The starting design was a 74-residue helical minibinder, modelled against D-lyxose ketol-isomerase.

Target sequence: MRGTEWREARDRVAEMFRKAGIALTPSELEKVEVADFGLGNLAVQGLQLVTYINTDRYCAKELALFPHQTCPEHLHPPVGGDPGKMETFRCRWGKVFLYVEGEPAASVQAAVPPGSEAYYTVFHEIVLTPGEQYTIPPGTKHWFQGGPEGAIVSEFSSTSRDEFDIFTDPKVERMPVIEFDD

Starting design: NDDDRDRDIVQHMQLTRYAEAVLIELFGLNPSPEVEEAAAEIMAAVKDMPIREGRERIRAVFERLGEELAREQQ

A model of the two together, with the target as the first chain:
């Protein structure tokens, strides 16, 4: 990912949070994580994250999704003696389509990213609008997509170990390199 | 200027997050403020390196530390 793409994504996140009335500090905005998952198309398969705190007991983050932007299918495995991250998504702004293991929806509202269809295998649909929430059990495959205006989702969870997440697409890189032109 | 400032911020962020991940992986740690602080301490050695070279140096340093600690426990 280029440094200009990171900067543009950061500034867009700042504007989304301002419009939603959710305060972020300058330090939090400077530390925004912009993940294109190494797939090279942030607008299609990407996620922006602000971590408030991550400890051995709990984690709190904000997730920002641009319009129609998809976080690829993954699960949170056991790590060491821990059973894996248990996480609650609470929609704060916009709309998010969340897909988990379970009975598939008859008509899926989100669009699977074109060309990546083999890597999306769960279709139990949960639609979250502001104030609605859902808790994803450890080890559950899931993916999610921002609605037509995007979404802000608070994530409350047990300890987060994102580096151990298992993605269905083997091409995913969780820590892509951001480079500035010099 | 703004480009230089943003580069320094992103460089620090990327290397610190990688260092945290390596510490957690190699030593079976949980994330914590203490792990974050420890990860930040290697920054003096790597902050001016190209990102991929800095990542290689971080892993090499922590792997060597792990080997030393394993010998001391024998």
């Amino acid at each position: 990912m280029r440094g200009t793409e990171w900067r543009e994504a950061r500034d867009r996140v700042a504007e989304m949070f301002r419009k939603a009335g959710i305060a972020l500090t300058p330090s939090e905005l400077e530390k925004v994580e912009v993940a294109d998952f190494g797939l090279g198309n942030l607008a299609v398969q990407g996620l922006q994250l602000v971590t408030y705190i991550n400890t051995d007991r709990y984690c709190a983050k904000e997730l920002a999704l641009f319009p129609h932007q998809t976080c690829p299918e993954h699960l949170h495995p056991p790590v060491g003696g821990d059973p894996g991250k248990m996480e609650t998504f609470r929609c704060r702004w916009g709309k998010v389509f969340l897909y988990v293991e379970g009975e598939p929806a008859a008509s899926v509202q989100a669009a699977v990213p074109p060309g990546s269809e083999a890597y999306y295998t769960v279709f139990h649909e949960i639609v979250l609008t502001p104030g609605e929430q859902y808790t994803i059990p450890p080890g559950t495959k899931h993916w999610f997509q921002g609605g037509p205006e995007g979404a802000i989702v608070s994530e409350f969870s047990s300890t987060s170990r994102d580096e151990f997440d298992i993605f269905t697409d083997p091409k995913v890189e969780r820590m892509p390199v951001i480079e500035f032109d010099d | 200027n703004d480009d230089d400032r943003d580069r320094d911020i992103v460089q620090h962020m990327q290397l610190t997050r990688y260092a945290e991940a390596v510490l957690i992986e190699l030593f079976g740690l949980n994330p914590s403020p203490e792990v974050e602080e420890a990860a930040a301490e290697i920054m003096a050695a790597v902050k001016d390196m190209p990102i991929r070279e800095g990542r290689e140096r971080i892993r090499a340093v922590f792997e060597r530390l792990g080997e030393e600690l394993a010998r001391e426990q024998q």

Helix 1 made most of the contacts. The binder's Val10 lay against the target's Trp6, Ile178 and Phe180, surrounded by salt bridges: binder Asp3 to target Arg7, Asp6 to Arg7 and Arg10, Arg5 to Glu30, and Arg7 to Asp182. Further along, the binder's Gln14 and Arg17 hydrogen-bonded to the target backbone. The loop after helix 1 reached the target's Asp56 and Arg161, while helix 3 set Ile51, Arg52 and Arg55 along the target's loop from Met175 to Glu179.

All structures here were computed, and every verdict on binding came from a prediction about the interface, with nothing measured.

## Step 1: Helices 1 and 3

Q14V+R17G+I51H+R52I made predicted affinity fall sharply relative to the starting design. The variant could not be placed reliably, so its contacts were unknown. The binder's Gln14 and Arg17 had hydrogen-bonded to the backbone of target Ile178 and Lys31, Ile51 had rested on Val177, and Arg52 had paired with Glu179. Valine, glycine and isoleucine side chains cannot make those polar bonds, and glycine tends to destabilize helices, but no single replacement could be blamed.

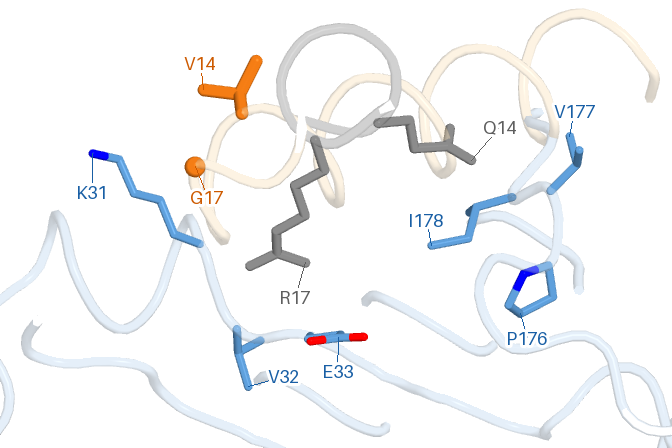
Q14V and R17G laid onto the earlier pose near target Lys31, Glu33 and Ile178, with old side chains gray, new ones orange and target residues blue. Dashes in these pictures mark polar contacts in a single prediction; the text goes by what most predictions agree on, which may be fewer bonds.

## Step 2: Phenylalanine at position 10

V10F ranked far lower than the starting design, and no dependable binding arrangement emerged. The binder's Val10 had sat among target Trp6, Ile178 and Phe180. Phenylalanine matched their hydrophobic character, so the likely trouble was shape: a broad, rigid ring may not have fitted between the helix and the target.

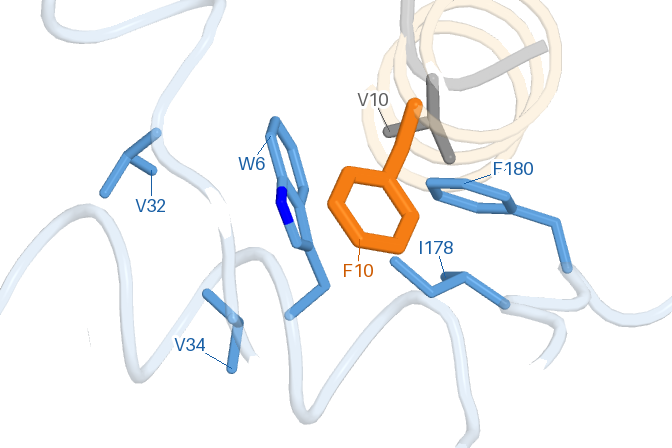
V10F laid onto the earlier pose beside target Trp6, Ile178 and Phe180.

## Step 3: Leucine at position 10

V10L was predicted to strengthen binding greatly, and the variant became the current lead. Leucine touched the same target residues as valine had: Trp6, Ile178 and Phe180. The gain therefore probably came from a closer fit. Leucine reaches further than valine, adjusts more readily than an aromatic ring and is better suited to a helix.

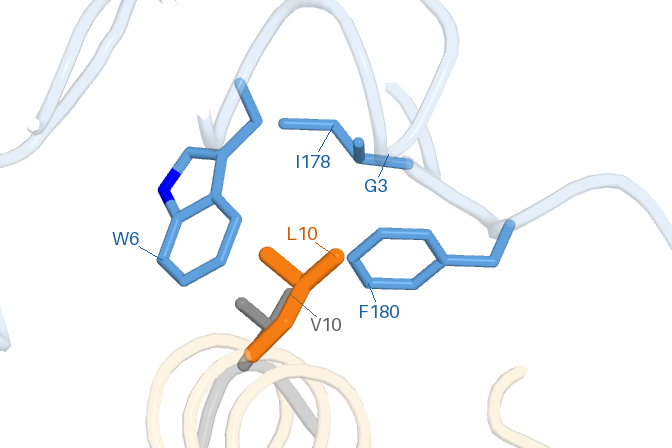
V10L with target Gly3, Trp6, Ile178 and Phe180.

## Step 4: Positions 3, 10, 17 and 57

With D3L+L10A+R17K+R57V, predicted affinity decreased and the binder shifted on the target. Ala10 retained only target Phe180 from the hydrophobic cluster, and Leu3 touched target Arg7 without the former salt bridge. Lys17 gained a salt bridge to target Glu33 but approached the similarly charged Arg174. Position 57 had no lasting contact either way.

The binder's Ile9 and Met13 also left target Trp6, while its Ala21 and Ile24 gained contacts around Glu163 and Phe164. A looser hold on Trp6 was a plausible cause, though the replacements were not separated.

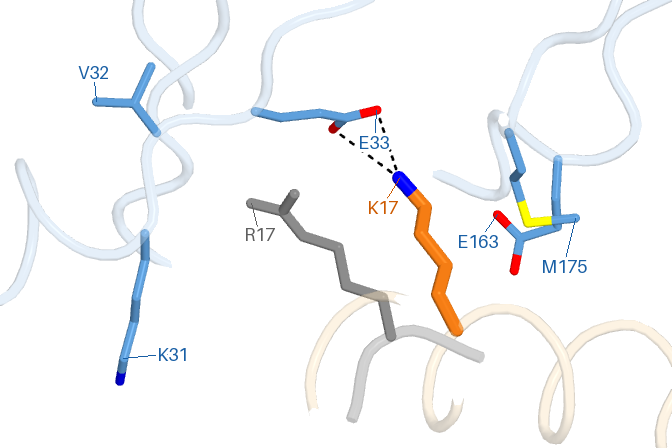
R17K with target Glu33, Glu163 and Met175.

## Step 5: Alanine at position 56

E56A ranked about level with the current lead and was not kept. Neither glutamate nor alanine at this helix 3 position held a contact with the target, which probably explained why removing the charge mattered so little.

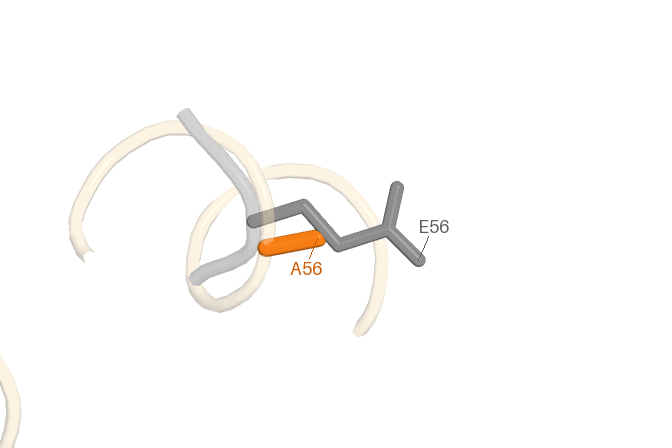
E56A, with no target residue near enough to draw.

## Step 6: Tyrosine at position 17

R17Y scored far below the current lead. The binder's Arg17 had lain against target Glu33, whereas tyrosine only grazed Glu163 and Met175. The binder's Met13 lost contact with target Trp6, and its Glu20 came close to target Glu163, a pairing of negative charges. This acidic stretch of the target appeared to prefer a flexible, positive side chain to a neutral ring.

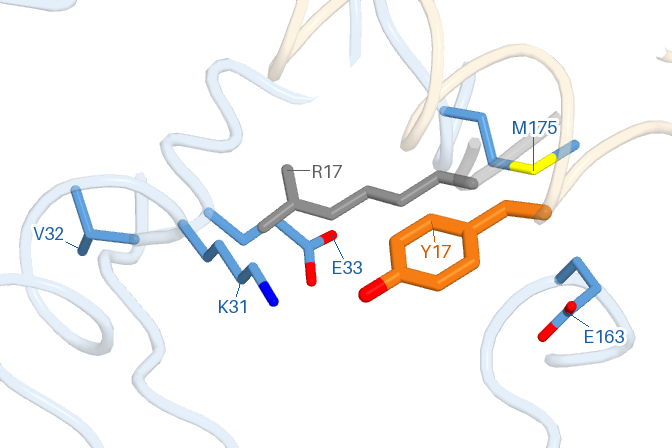
R17Y with target Glu33, Glu163 and Met175.

## Step 7: Histidine at position 30

Predicted affinity rose with N30H, which joined V10L in the current lead. Like asparagine, histidine at this loop position rested against target Asp56, but its hydrogen bond went to Asp82 instead of Arg161. An imidazole ring can donate a hydrogen bond to a carboxylate, and that pairing may have seated the loop better. In helix 3, the binder's Ile51 also gained contact with target Glu179, and Arg55 with Val177.

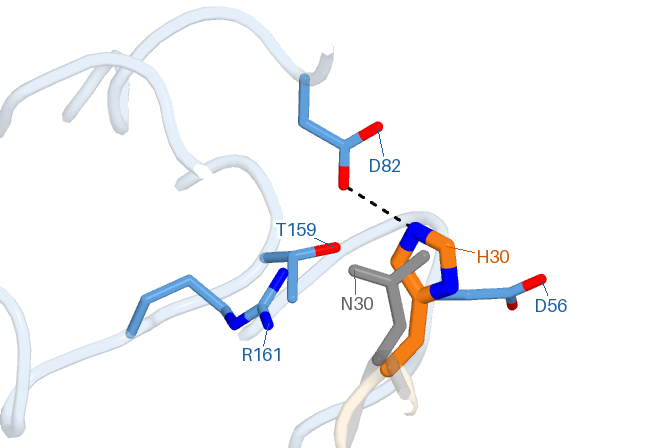
N30H with target Asp56, Asp82 and Arg161.

## Step 8: Helices 1 and 2

L10Y+Y18F+I24V+E36D was predicted to weaken binding severely, and the modelled complex was too uncertain to interpret. The binder's Tyr18 and Ile24 had only brushed the target, and Glu36 had made no regular contact. Leu10, by contrast, had occupied the hydrophobic cluster. Given the earlier phenylalanine result, tyrosine there was the main suspect, although this step did not isolate it.

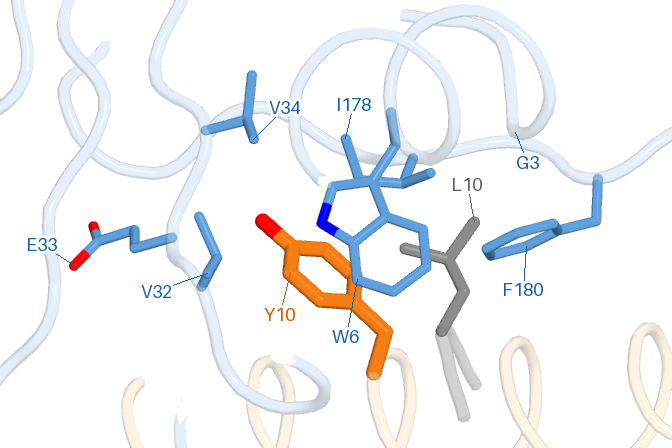
L10Y with target Trp6, Ile178 and Phe180.

## Step 9: Positions 3, 7, 9 and 55

For D3E+R7L+I9L+R55K, predicted affinity fell steeply, with no trustworthy placement of the binder. Three replacements were conservative, yet each altered an existing contact: binder Asp3 with target Arg7, Ile9 with Trp6 and Glu30, and Arg55 with Met175 and Val177. R7L removed the charge that had paired with target Asp182. That was the most drastic chemical change, but its share of the loss remained unknown.

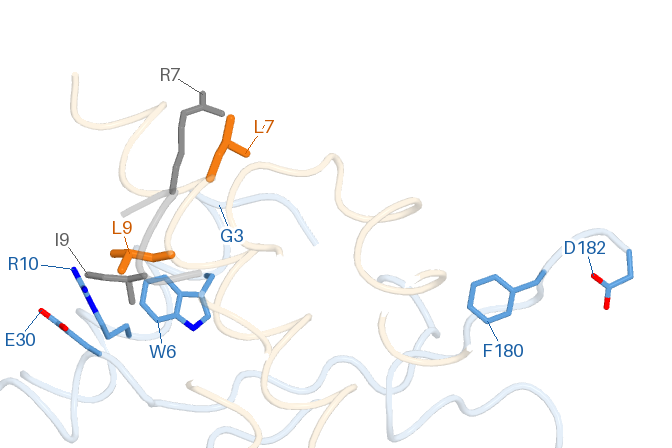
I9L and R7L with target Trp6, Glu30, Phe180 and Asp182.

## Step 10: Positions 3, 17, 51 and 55

D3E+R17K+I51V+R55L ranked far below the current lead. The binder's Glu3 lay against target Phe180 instead of forming a salt bridge with Arg7, while Lys17 kept the bridge to Glu33 that arginine made in the current lead. In helix 3, the smaller Val51 lost target Glu179, and Leu55 gave up the hydrogen bond to the Met175 backbone and scarcely reached Val177. Erosion at both ends of the binder probably added up.

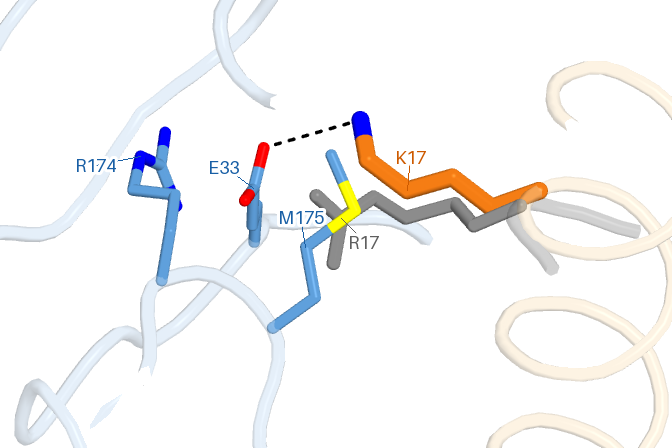
R17K with target Glu33, Arg174 and Met175.

## Step 11: Lysine at position 17

On its own, R17K decreased predicted affinity. Lysine preserved the salt bridge to target Glu33, touched Met175 and avoided arginine's proximity to target Arg174. Elsewhere, the binder's Asp6 gained target Phe180, but Met13 lost Trp6. These mixed changes did not clearly explain the decline. It was smaller than in step 10, suggesting that the other replacements there had carried a cost too.

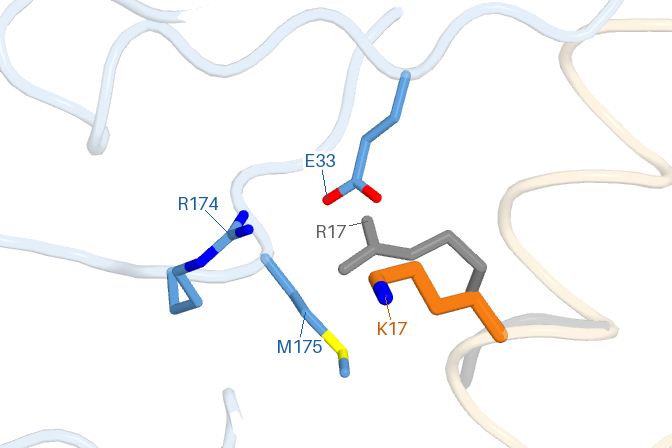
R17K alone, with target Glu33, Arg174 and Met175.

## Step 12: Positions 9, 25, 31 and 52

I9H+E25V+P31Q+R52K scored far lower than the current lead and yielded no credible bound structure. The binder's Ile9 had covered target Trp6 and Glu30, and Arg52 had paired with Glu179, while Glu25 had no consistent partner. Its Pro31 had nestled against target Asn54, Thr159 and Arg161, with a backbone hydrogen bond to Asp56. A more polar residue beside Trp6 or a more flexible loop could each have contributed.

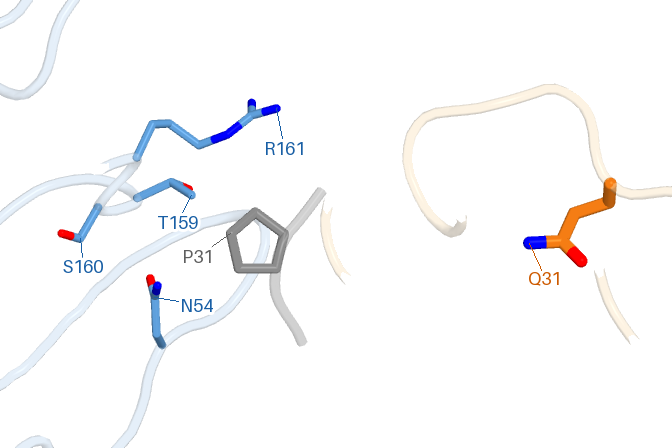
P31Q laid onto the earlier pose near target Asn54, Thr159 and Arg161.

## Step 13: Positions 3, 17, 29 and 40

Predicted affinity increased with D3N+R17K+L29P+A40E, and all four replacements entered the current lead. The binder's Asn3 held target Arg7 through a hydrogen bond in place of a salt bridge. Lys17 now bridged both Glu33 and Glu163 of the target, though it remained near Arg174. Pro29 exchanged a backbone hydrogen bond to target Arg161 for close contact with Gly80 and Arg161, and position 40 stayed out of the interface. The binder's Ile24 gained target Arg161 and Phe164, while Met13, His30 and Pro31 each gave up a contact.

Since R17K alone had ranked lower, its companions evidently mattered. Proline may have shaped the loop so that helix 1 sat closer to target Glu163, but no variant tested that separately.

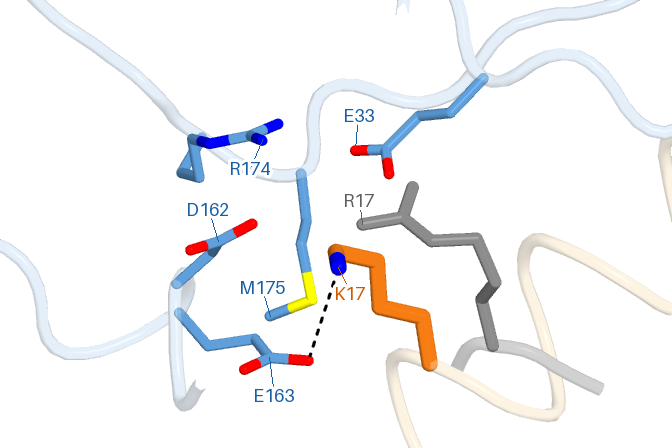
R17K with target Glu33, Glu163, Arg174 and Met175.

## Step 14: Positions 17, 29, 51 and 55

K17R+P29D+I51R+R55Y brought a large fall in predicted affinity and left the binder's position unresolved. Arginine at 17 had served earlier leads, making the others likelier causes. Asp29 removed the ring that had met target Gly80 and Arg161, Arg51 put a charge where isoleucine had touched Val177, and Tyr55 displaced the arginine that had bonded to the Met175 backbone.

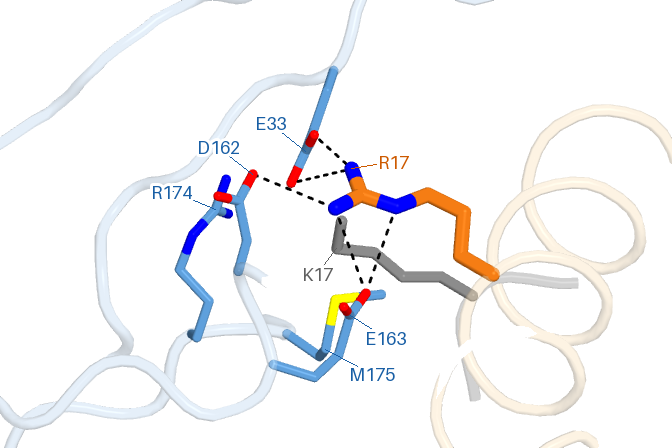
K17R with target Glu33, Glu163 and Arg174.

## Step 15: Tyrosine at position 7

R7Y was predicted to weaken binding markedly. Tyrosine still lay against target Phe180 but could not reproduce the salt bridge to Asp182. Further along the helix, the binder's Gln14 lost its hydrogen bond to target Ile178, and Lys17 drew away from Glu163 and Arg174. The charge at position 7 thus seemed to help hold helix 1 in place.

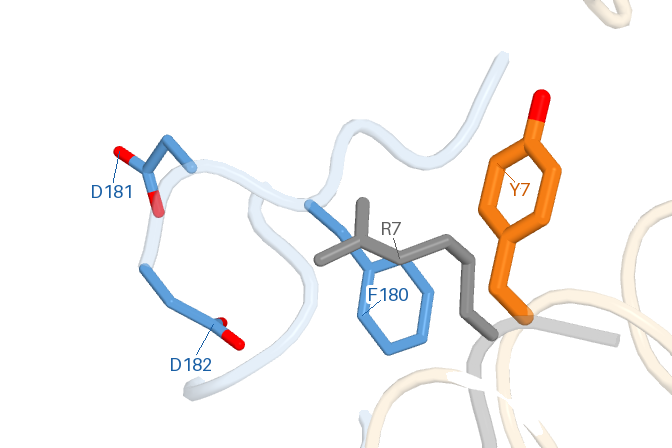
R7Y with target Phe180, Asp181 and Asp182.

## The resulting design

The best design was the lead from step 13, carrying D3N+V10L+R17K+L29P+N30H+A40E. It ranked far above the starting design, and its interface was predicted with confidence.

Final design: NDNDRDRDILQHMQLTKYAEAVLIELFGPHPSPEVEEAAEEIMAAVKDMPIREGRERIRAVFERLGEELAREQQ

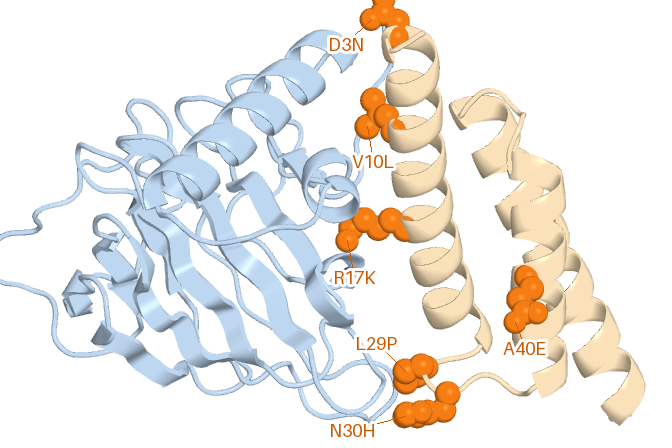
The final complex, with the target pale blue, the binder pale orange and side chains that differ from the start as orange spheres.

The predictions favored a medium-sized aliphatic side chain at binder position 10, with leucine the best tried against target Trp6, Ile178 and Phe180. They favored arginine at 7, reaching across target Phe180 to Asp182, and a positive residue at 17 facing target Glu33. Lysine there ranked higher only in a combination where it also reached Glu163. In the binder's loop, they favored histidine at 30 beside target Asp82, with proline at 29 supported only as part of a group.

Every lead kept the binder's Gln14, Ile51, Arg52 and Arg55, which supplied hydrogen bonds, hydrophobic contact and a salt bridge along target Met175 to Glu179. Variants that altered them ranked far lower, though always with several replacements at once. The clearest things to avoid, on these predictions, were aromatic rings at binder positions 7, 10 and 17.